Nanobody changes at the surface of a DUF1844 protein

The starting design is a 114-residue nanobody, modelled with all three CDRs against a largely helical face of a DUF1844 domain-containing protein from a Candidatus Bathyarchaeota archaeon. All structures and binding changes described here come from computation, with nothing measured at the bench.

Target sequence: MSDPSGQPVELLQLDIEEILQFFISVTSTKSVLYLGANLTADQEPNKDLEKARISIDTTRMLVETLKPLISKEEAKQLNEVVSNLQLAYVKEAD

Starting nanobody: QVQLVESGGGLVQAEGSLRLSCLVSGDLPFVYLLGWYRQAPGKQREFVARITHLGITSYADSVRGRFTISKDNSKKTLYLQMGSLQPEDTAVYYCRLIKGGSYWGQGTQVTVSS

Structure prediction before any mutation:
Amino acid sequence: MSDPSGQPVELLQLDIEEILQFFISVTSTKSVLYLGANLTADQEPNKDLEKARISIDTTRMLVETLKPLISKEEAKQLNEVVSNLQLAYVKEAD
Amino acid sequence: QVQLVESGGGLVQAEGSLRLSCLVSGDLPFVYLLGWYRQAPGKQREFVARITHLGITSYADSVRGRFTISKDNSKKTLYLQMGSLQPEDTAVYYCRLIKGGSYWGQGTQVTVSS
């Protein structure tokens, strides 16, 4: 069920940098799940390598878009996240 | 449903230190951003520091190297360790949670005297 009013809510209250940060957090987490990880011990795996690739590529593009707006230290952290996801994908795809 | 309560503000001399805390009560999802913003009298609210649920940190240039953001997941508490405080750091400091939209705490006053 969508919002009965149809109005854009909460996300529109964010500045673009905050939106990018939040979506990077979402897509990187989805990437881990599609690679077969669980967030909790009793969660069933949702491994799907095609969706993993899509979410990892999306995360990379969002990070590249964000880089001009953030410090070198933050960019390094985000590059490491992307690199770790890409390595994990290669290991699962083999 | 989510409440944010800041504490740890106060009066401190220049070059001093303070540690702010923000307790998150209610539903905290797995994916979120937590952060600190501040507002000095007559100024707009400005970003200070942010930490993601993954531990990725960001800092405003004005505080980089002097402030450290951290969190304790078991206590659902966000921290801001403020060192080398200057009068320009005087402001009301607000905790913010982003989990789609955003939530704000009530703020805690930090006053740095020369």

Numbering runs sequentially along each chain, without an antibody scheme, and all changes are in the nanobody. In CDR1, F30, V31 and L33 cover the target's Q21, F22, S25, V26, T29 and L39. CDR2 reaches from target E17, which pairs with R50, across to target E74, Q77 and L78. In CDR3, I98 lies against target L14, E18 and F22, while R96 and framework Y37 make polar contacts with that same E18.

1. G101Y, in CDR3, is predicted to weaken binding. The glycine's backbone hydrogen bond to target E10 gives way to tyrosine packing along target P8, V9 and E10. Although neighbouring residues also gain contacts, V31 loses target F22 and I98 loses target E18, suggesting that the extra grip at the edge unsettles the centre.

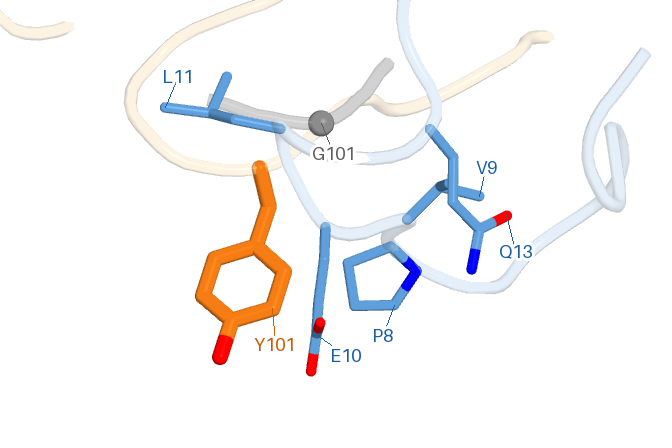
G101Y beside target P8, V9 and E10, with the old side chain gray, the new one orange and target residues blue. In every panel, a dashed line is a polar contact in that particular model; the text goes by what most predictions agree on, which may be fewer bonds.

2. R50K+I98D, in CDR2 and CDR3, is expected to reduce affinity sharply. R50 had a salt bridge to target E17, and I98 covered target L14, E18 and F22; the variant has no reliable placement. Aspartate seems ill suited to a greasy patch beside a glutamate, but the shorter lysine may also contribute.

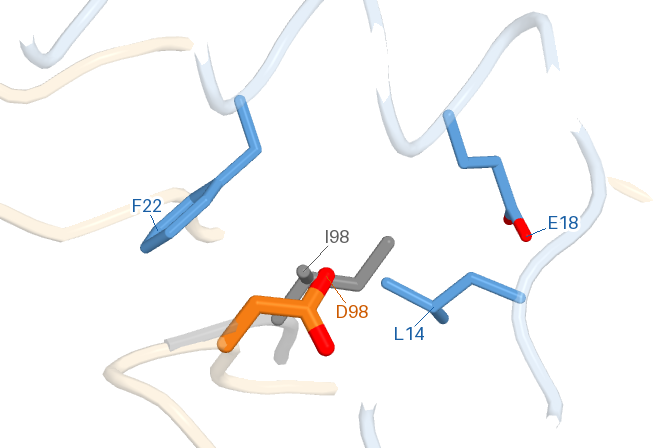
I98D with target L14, E18 and F22.

3. V31A, in CDR1, makes a poorer predicted binder. Valine spans target F22, S25, V26 and T29, whereas alanine reaches only V26. The missing methyl groups probably leave this stretch of helix underfilled, and the starting design remains the running best.

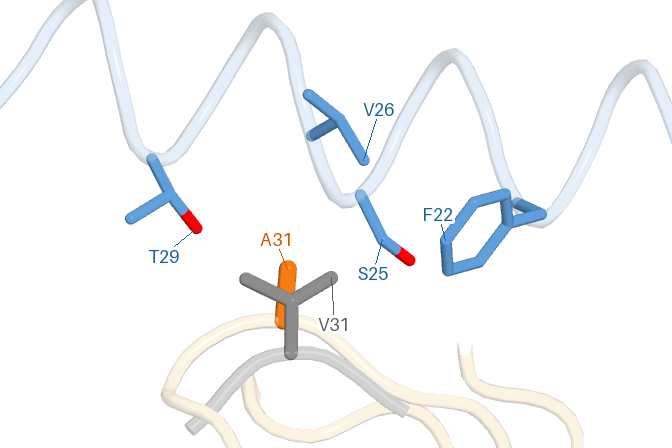
V31A against target F22, S25, V26 and T29.

4. I98F is predicted to strengthen binding and becomes the running best. The ring keeps target L14 and F22, gives up E18 and extends to E10 and L11. Meanwhile, the nanobody's L33 and R50 settle against target E18, with R50 forming a salt bridge. A broader hydrophobic side chain appears to fill this patch more completely.

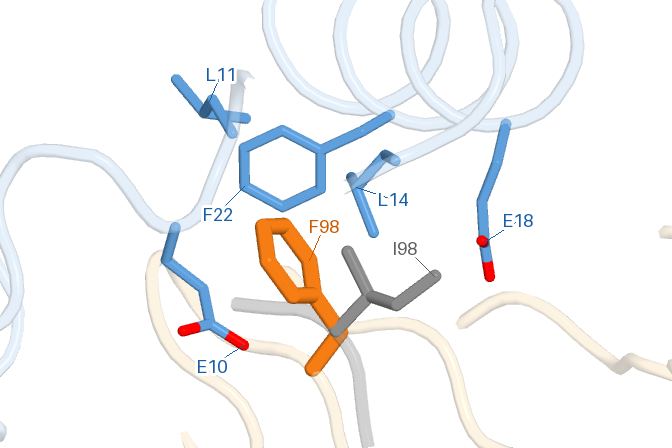
I98F among target E10, L11, L14, E18 and F22.

5. With F98Y, affinity is expected to fall. Tyrosine retains target L11, L14 and F22 but no longer packs against E10, and S102 loses a hydrogen bond to that glutamate. The added hydroxyl may be awkward to accommodate in this mostly nonpolar site.

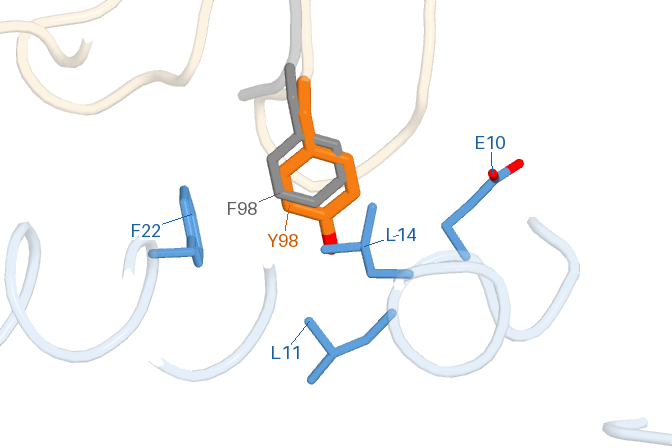
F98Y near target E10, L11, L14 and F22.

6. F98Y+Y103G is also a poorer predicted binder than design 4. Y98 holds target L14 and F22 but lacks the phenylalanine's contacts with E10 and L11. Position 103, in CDR3, has no persistent contact as either residue, and removing its ring does not make up for the tyrosine at 98.

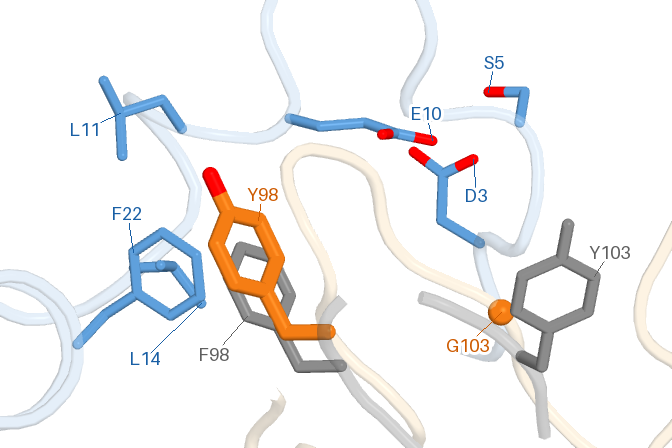
F98Y+Y103G with target residues including E10, L11, L14 and F22.

7. F30Y+T52S, in CDR1 and CDR2, leaves predicted binding essentially unchanged. Y30 adds target T29 to the existing L39 contact, while S52 gives up the threonine's packing on target Q21 and only grazes S25. Small gains and losses may cancel, and design 4 stays the running best.

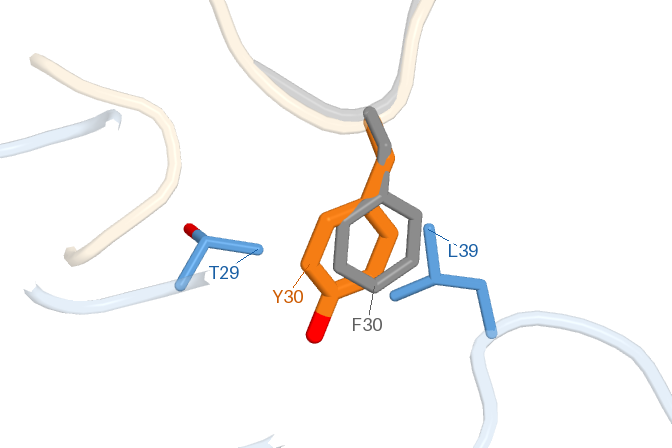
F30Y beside target T29 and L39.

8. G100T, in CDR3, is predicted to weaken binding greatly. Glycine only brushes target Q7, E10 and F22, yet with threonine the complex cannot be placed with confidence. There may be no room for a branched side chain, or the loop may need a backbone shape that favors glycine.

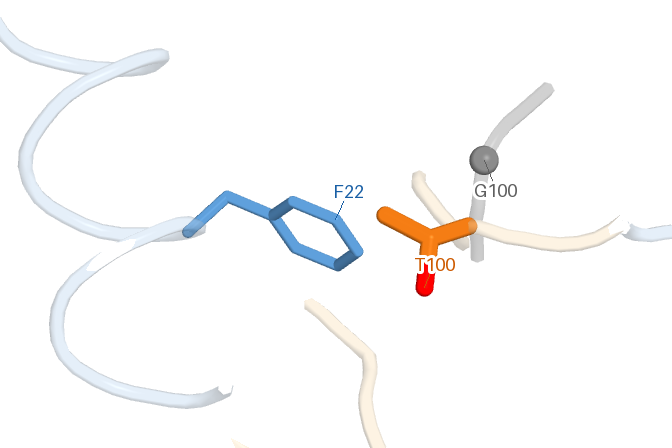
G100T laid onto the earlier design's pose, next to target F22.

9. For R50S+S58P, both in CDR2, a large loss of affinity is expected. R50 made a salt bridge with target E18 and S58 a hydrogen bond to target E74, and no dependable pose emerges without them. Serine removes the charge and proline could distort the strand, so either change may be responsible.

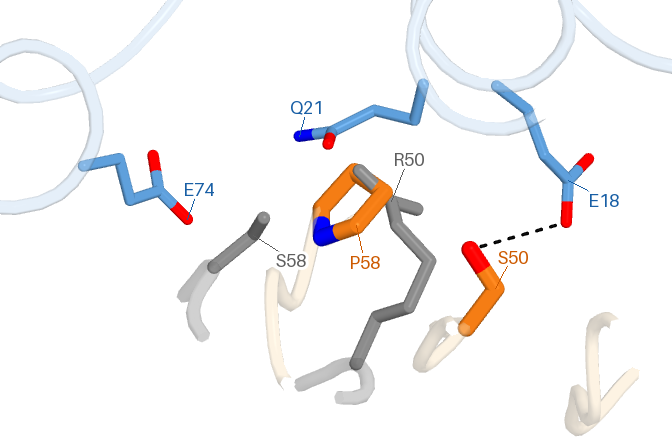
R50S+S58P with target E18, Q21 and E74.

10. T52I+I56R, again in CDR2, gives a much poorer predicted binder. T52 rested on target Q21 and I56 on target E74, Q77 and L78, but the variant's placement is uncertain. Crowding at 52 and a long charged chain against the target's leucine are both plausible causes.

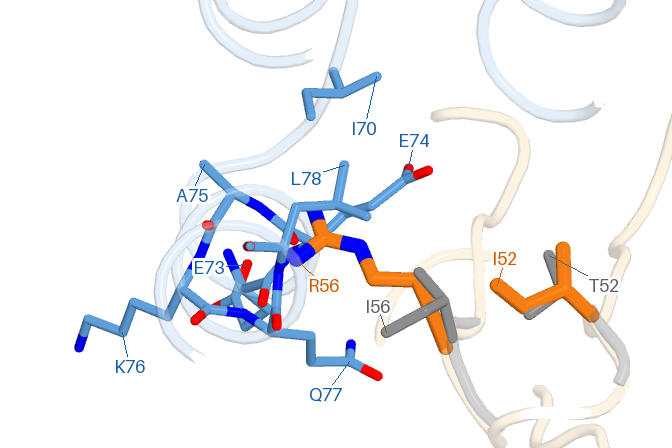
T52I+I56R laid onto the earlier design's pose, near target residues including E74, Q77 and L78.

11. H53N+G101Y is expected to enhance affinity, replacing design 4 as the running best. In CDR2, histidine packed on target S25 and hydrogen-bonded to T29; asparagine instead bonds to S25, and neighbouring L54 gains target S28. Y101 lies along target S5, Q7 and E10, where glycine only skimmed E10. G101Y alone fared worse in the starting background, so context may matter, and neither change can be credited separately.

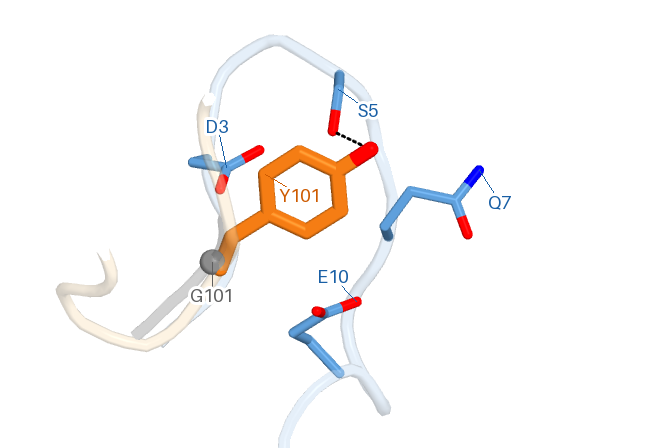
G101Y with target D3, S5, Q7 and E10.

12. Y101S makes no appreciable difference to predicted binding. Serine keeps target E10 and loses S5 and Q7, suggesting that the ring's contacts with the target's N-terminal tail add little. Y101 is retained.

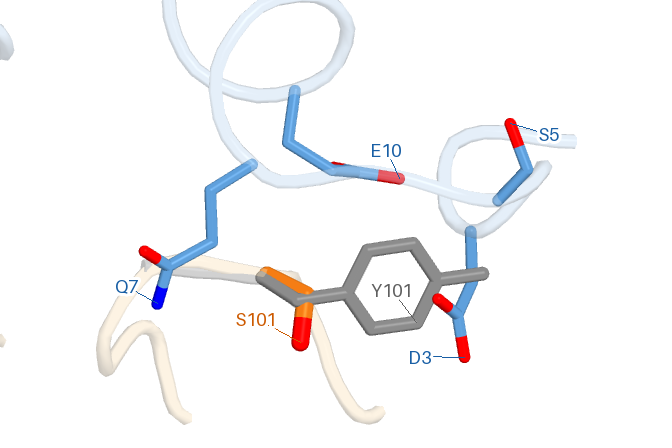
Y101S near target D3, S5, Q7 and E10.

13. I56V+S58Y yields a better predicted binder, and both changes carry forward. Valine keeps target Q77 and L78 but releases E74. Tyrosine trades the serine's hydrogen bonds to target Q21 and E74 for packing across Q21, L66, I70 and E74. Target E74 also gains a backbone hydrogen bond from Y59 and a salt bridge from framework R64. The ring plausibly bridges the target's helices, though the two changes are not separated.

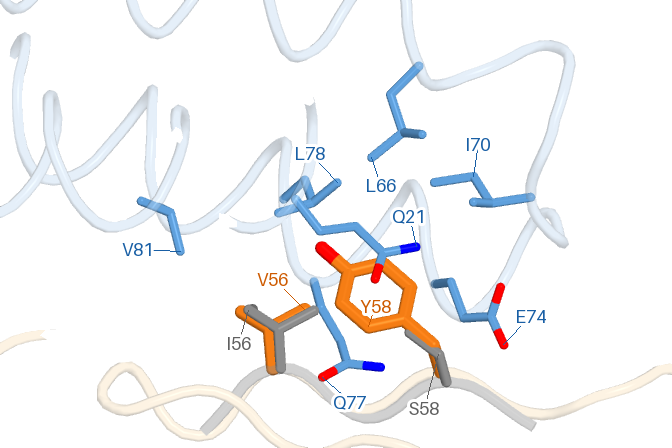
I56V+S58Y among target residues including Q21, L66, I70, E74, Q77 and L78.

14. L54V, in CDR2, is predicted to be about neutral and is not kept. Leucine packs against target S25 and S28, while valine only grazes S28 and T29. R96 gains a salt bridge to target E10, which may offset the loss, or the leucine's packing may simply matter little.

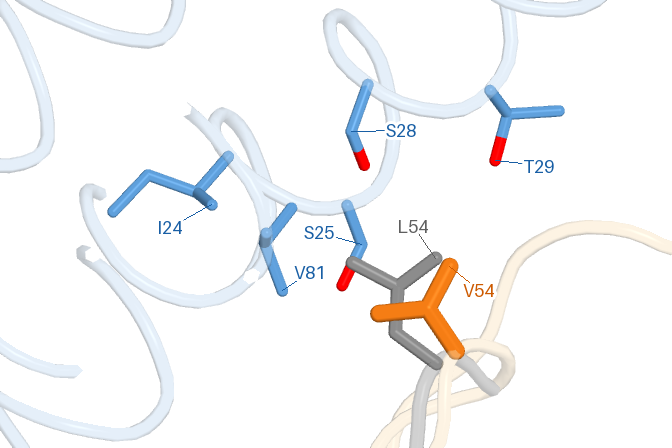
L54V near target S25, S28 and T29.

15. L54V+G55D likewise leaves expected affinity level with design 13. Valine again sits loosely by target S28 and T29, and aspartate, like glycine, only skims target Q77. This part of CDR2 seems exposed enough to accept a charge.

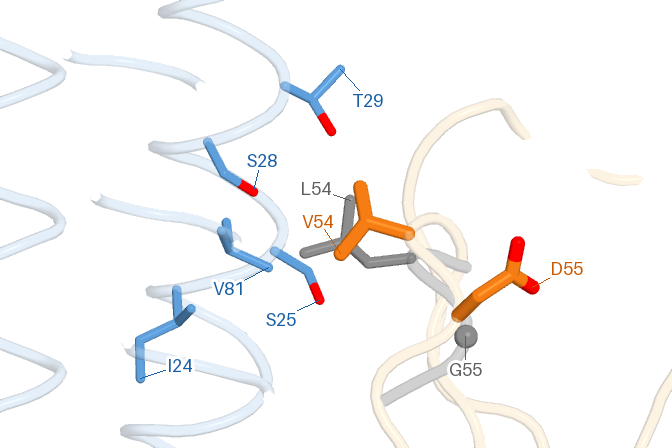
L54V+G55D with target residues including S25, S28 and T29.

16. Predicted binding holds steady with T57S+Y103K. In CDR2, serine preserves the backbone hydrogen bond to target Q77 but loses the threonine's side-chain bond, suggesting that the backbone matters more. Position 103 has no lasting contact before or after, and neither change is adopted.

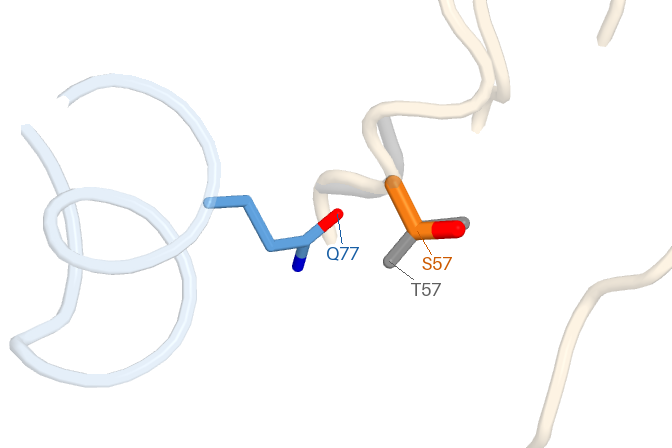
T57S beside target Q77.

17. Y58K is expected to reduce affinity. Lysine forms a salt bridge with target E17 and still touches E74, but abandons Q21, L66 and I70. R50 also turns toward target E17, and Y37 loses its hydrogen bond to target E18. The new charge pairs apparently cannot replace the ring's packing and the disturbed polar network.

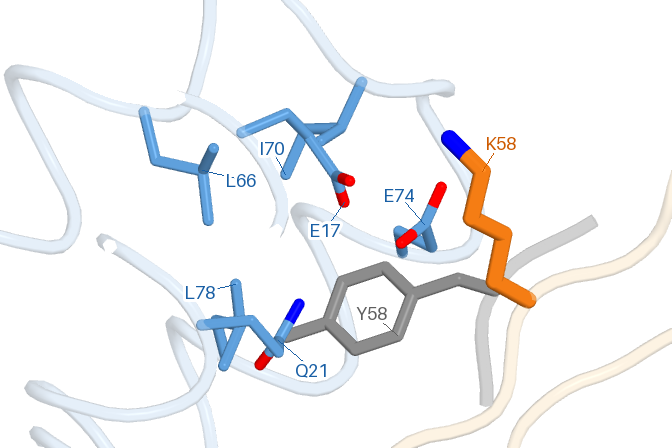
Y58K with target residues including E17, Q21, L66, I70 and E74.

18. G55D on its own has little effect on predicted binding. Either residue makes only glancing contact with target Q77, consistent with a side chain facing solvent. The running best keeps its glycine.

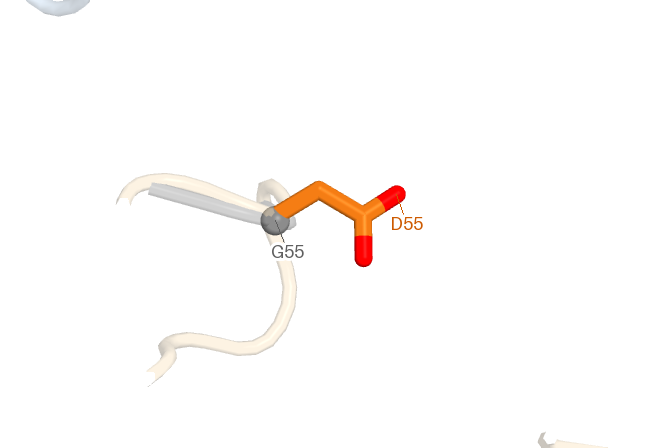
G55D, with no target residue close enough to be drawn.

19. Y101L is about as good a predicted binder as the running best and is not adopted. Tyrosine touches target E10 in this background, whereas leucine touches P8. As with serine, the side chain here seems to matter little.

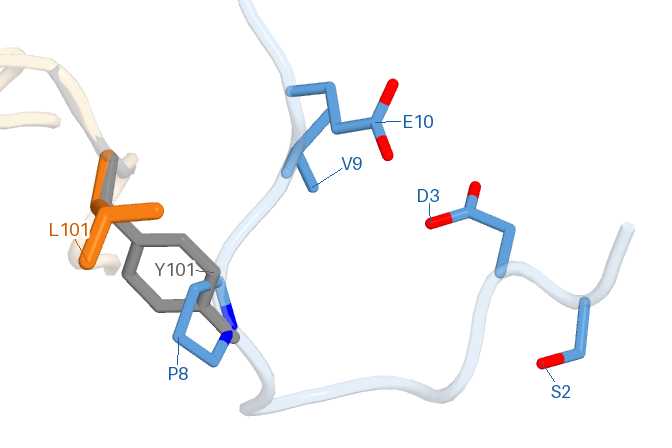
Y101L near target residues including P8, V9 and E10.

The best overall is design 13, which carries H53N+I56V+S58Y+I98F+G101Y. It has a confidently modelled interface and is a far better predicted binder than the starting design.

Final nanobody: QVQLVESGGGLVQAEGSLRLSCLVSGDLPFVYLLGWYRQAPGKQREFVARITNLGVTYYADSVRGRFTISKDNSKKTLYLQMGSLQPEDTAVYYCRLFKGYSYWGQGTQVTVSS

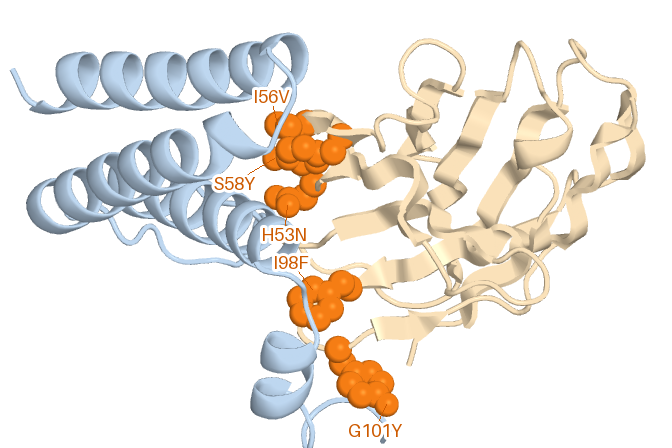
The final complex, with the target pale blue, the nanobody pale orange and the side chains that differ from the start as orange spheres.

Against this target, the predictions favor well-fitted hydrophobic side chains around a charged centre. Position 98 does best with phenylalanine on target L11, L14 and F22, ahead of isoleucine or tyrosine. Position 31 needs more bulk than alanine, and valine serves. Tyrosine at 58, over target L66 and I70, is preferred to lysine and works alongside valine at 56 on target L78. In the best design, R50, R96 and Y37 surround target E18, R64 pairs with target E74, and N53 bonds to target S25. Positions 54, 55, 57 and 103 tolerate the changes tried, as does 101 once F98 and N53 are present. The predictions argue against threonine in place of G100 and against the pairs R50K+I98D, R50S+S58P and T52I+I56R, although the cause within each pair is unresolved.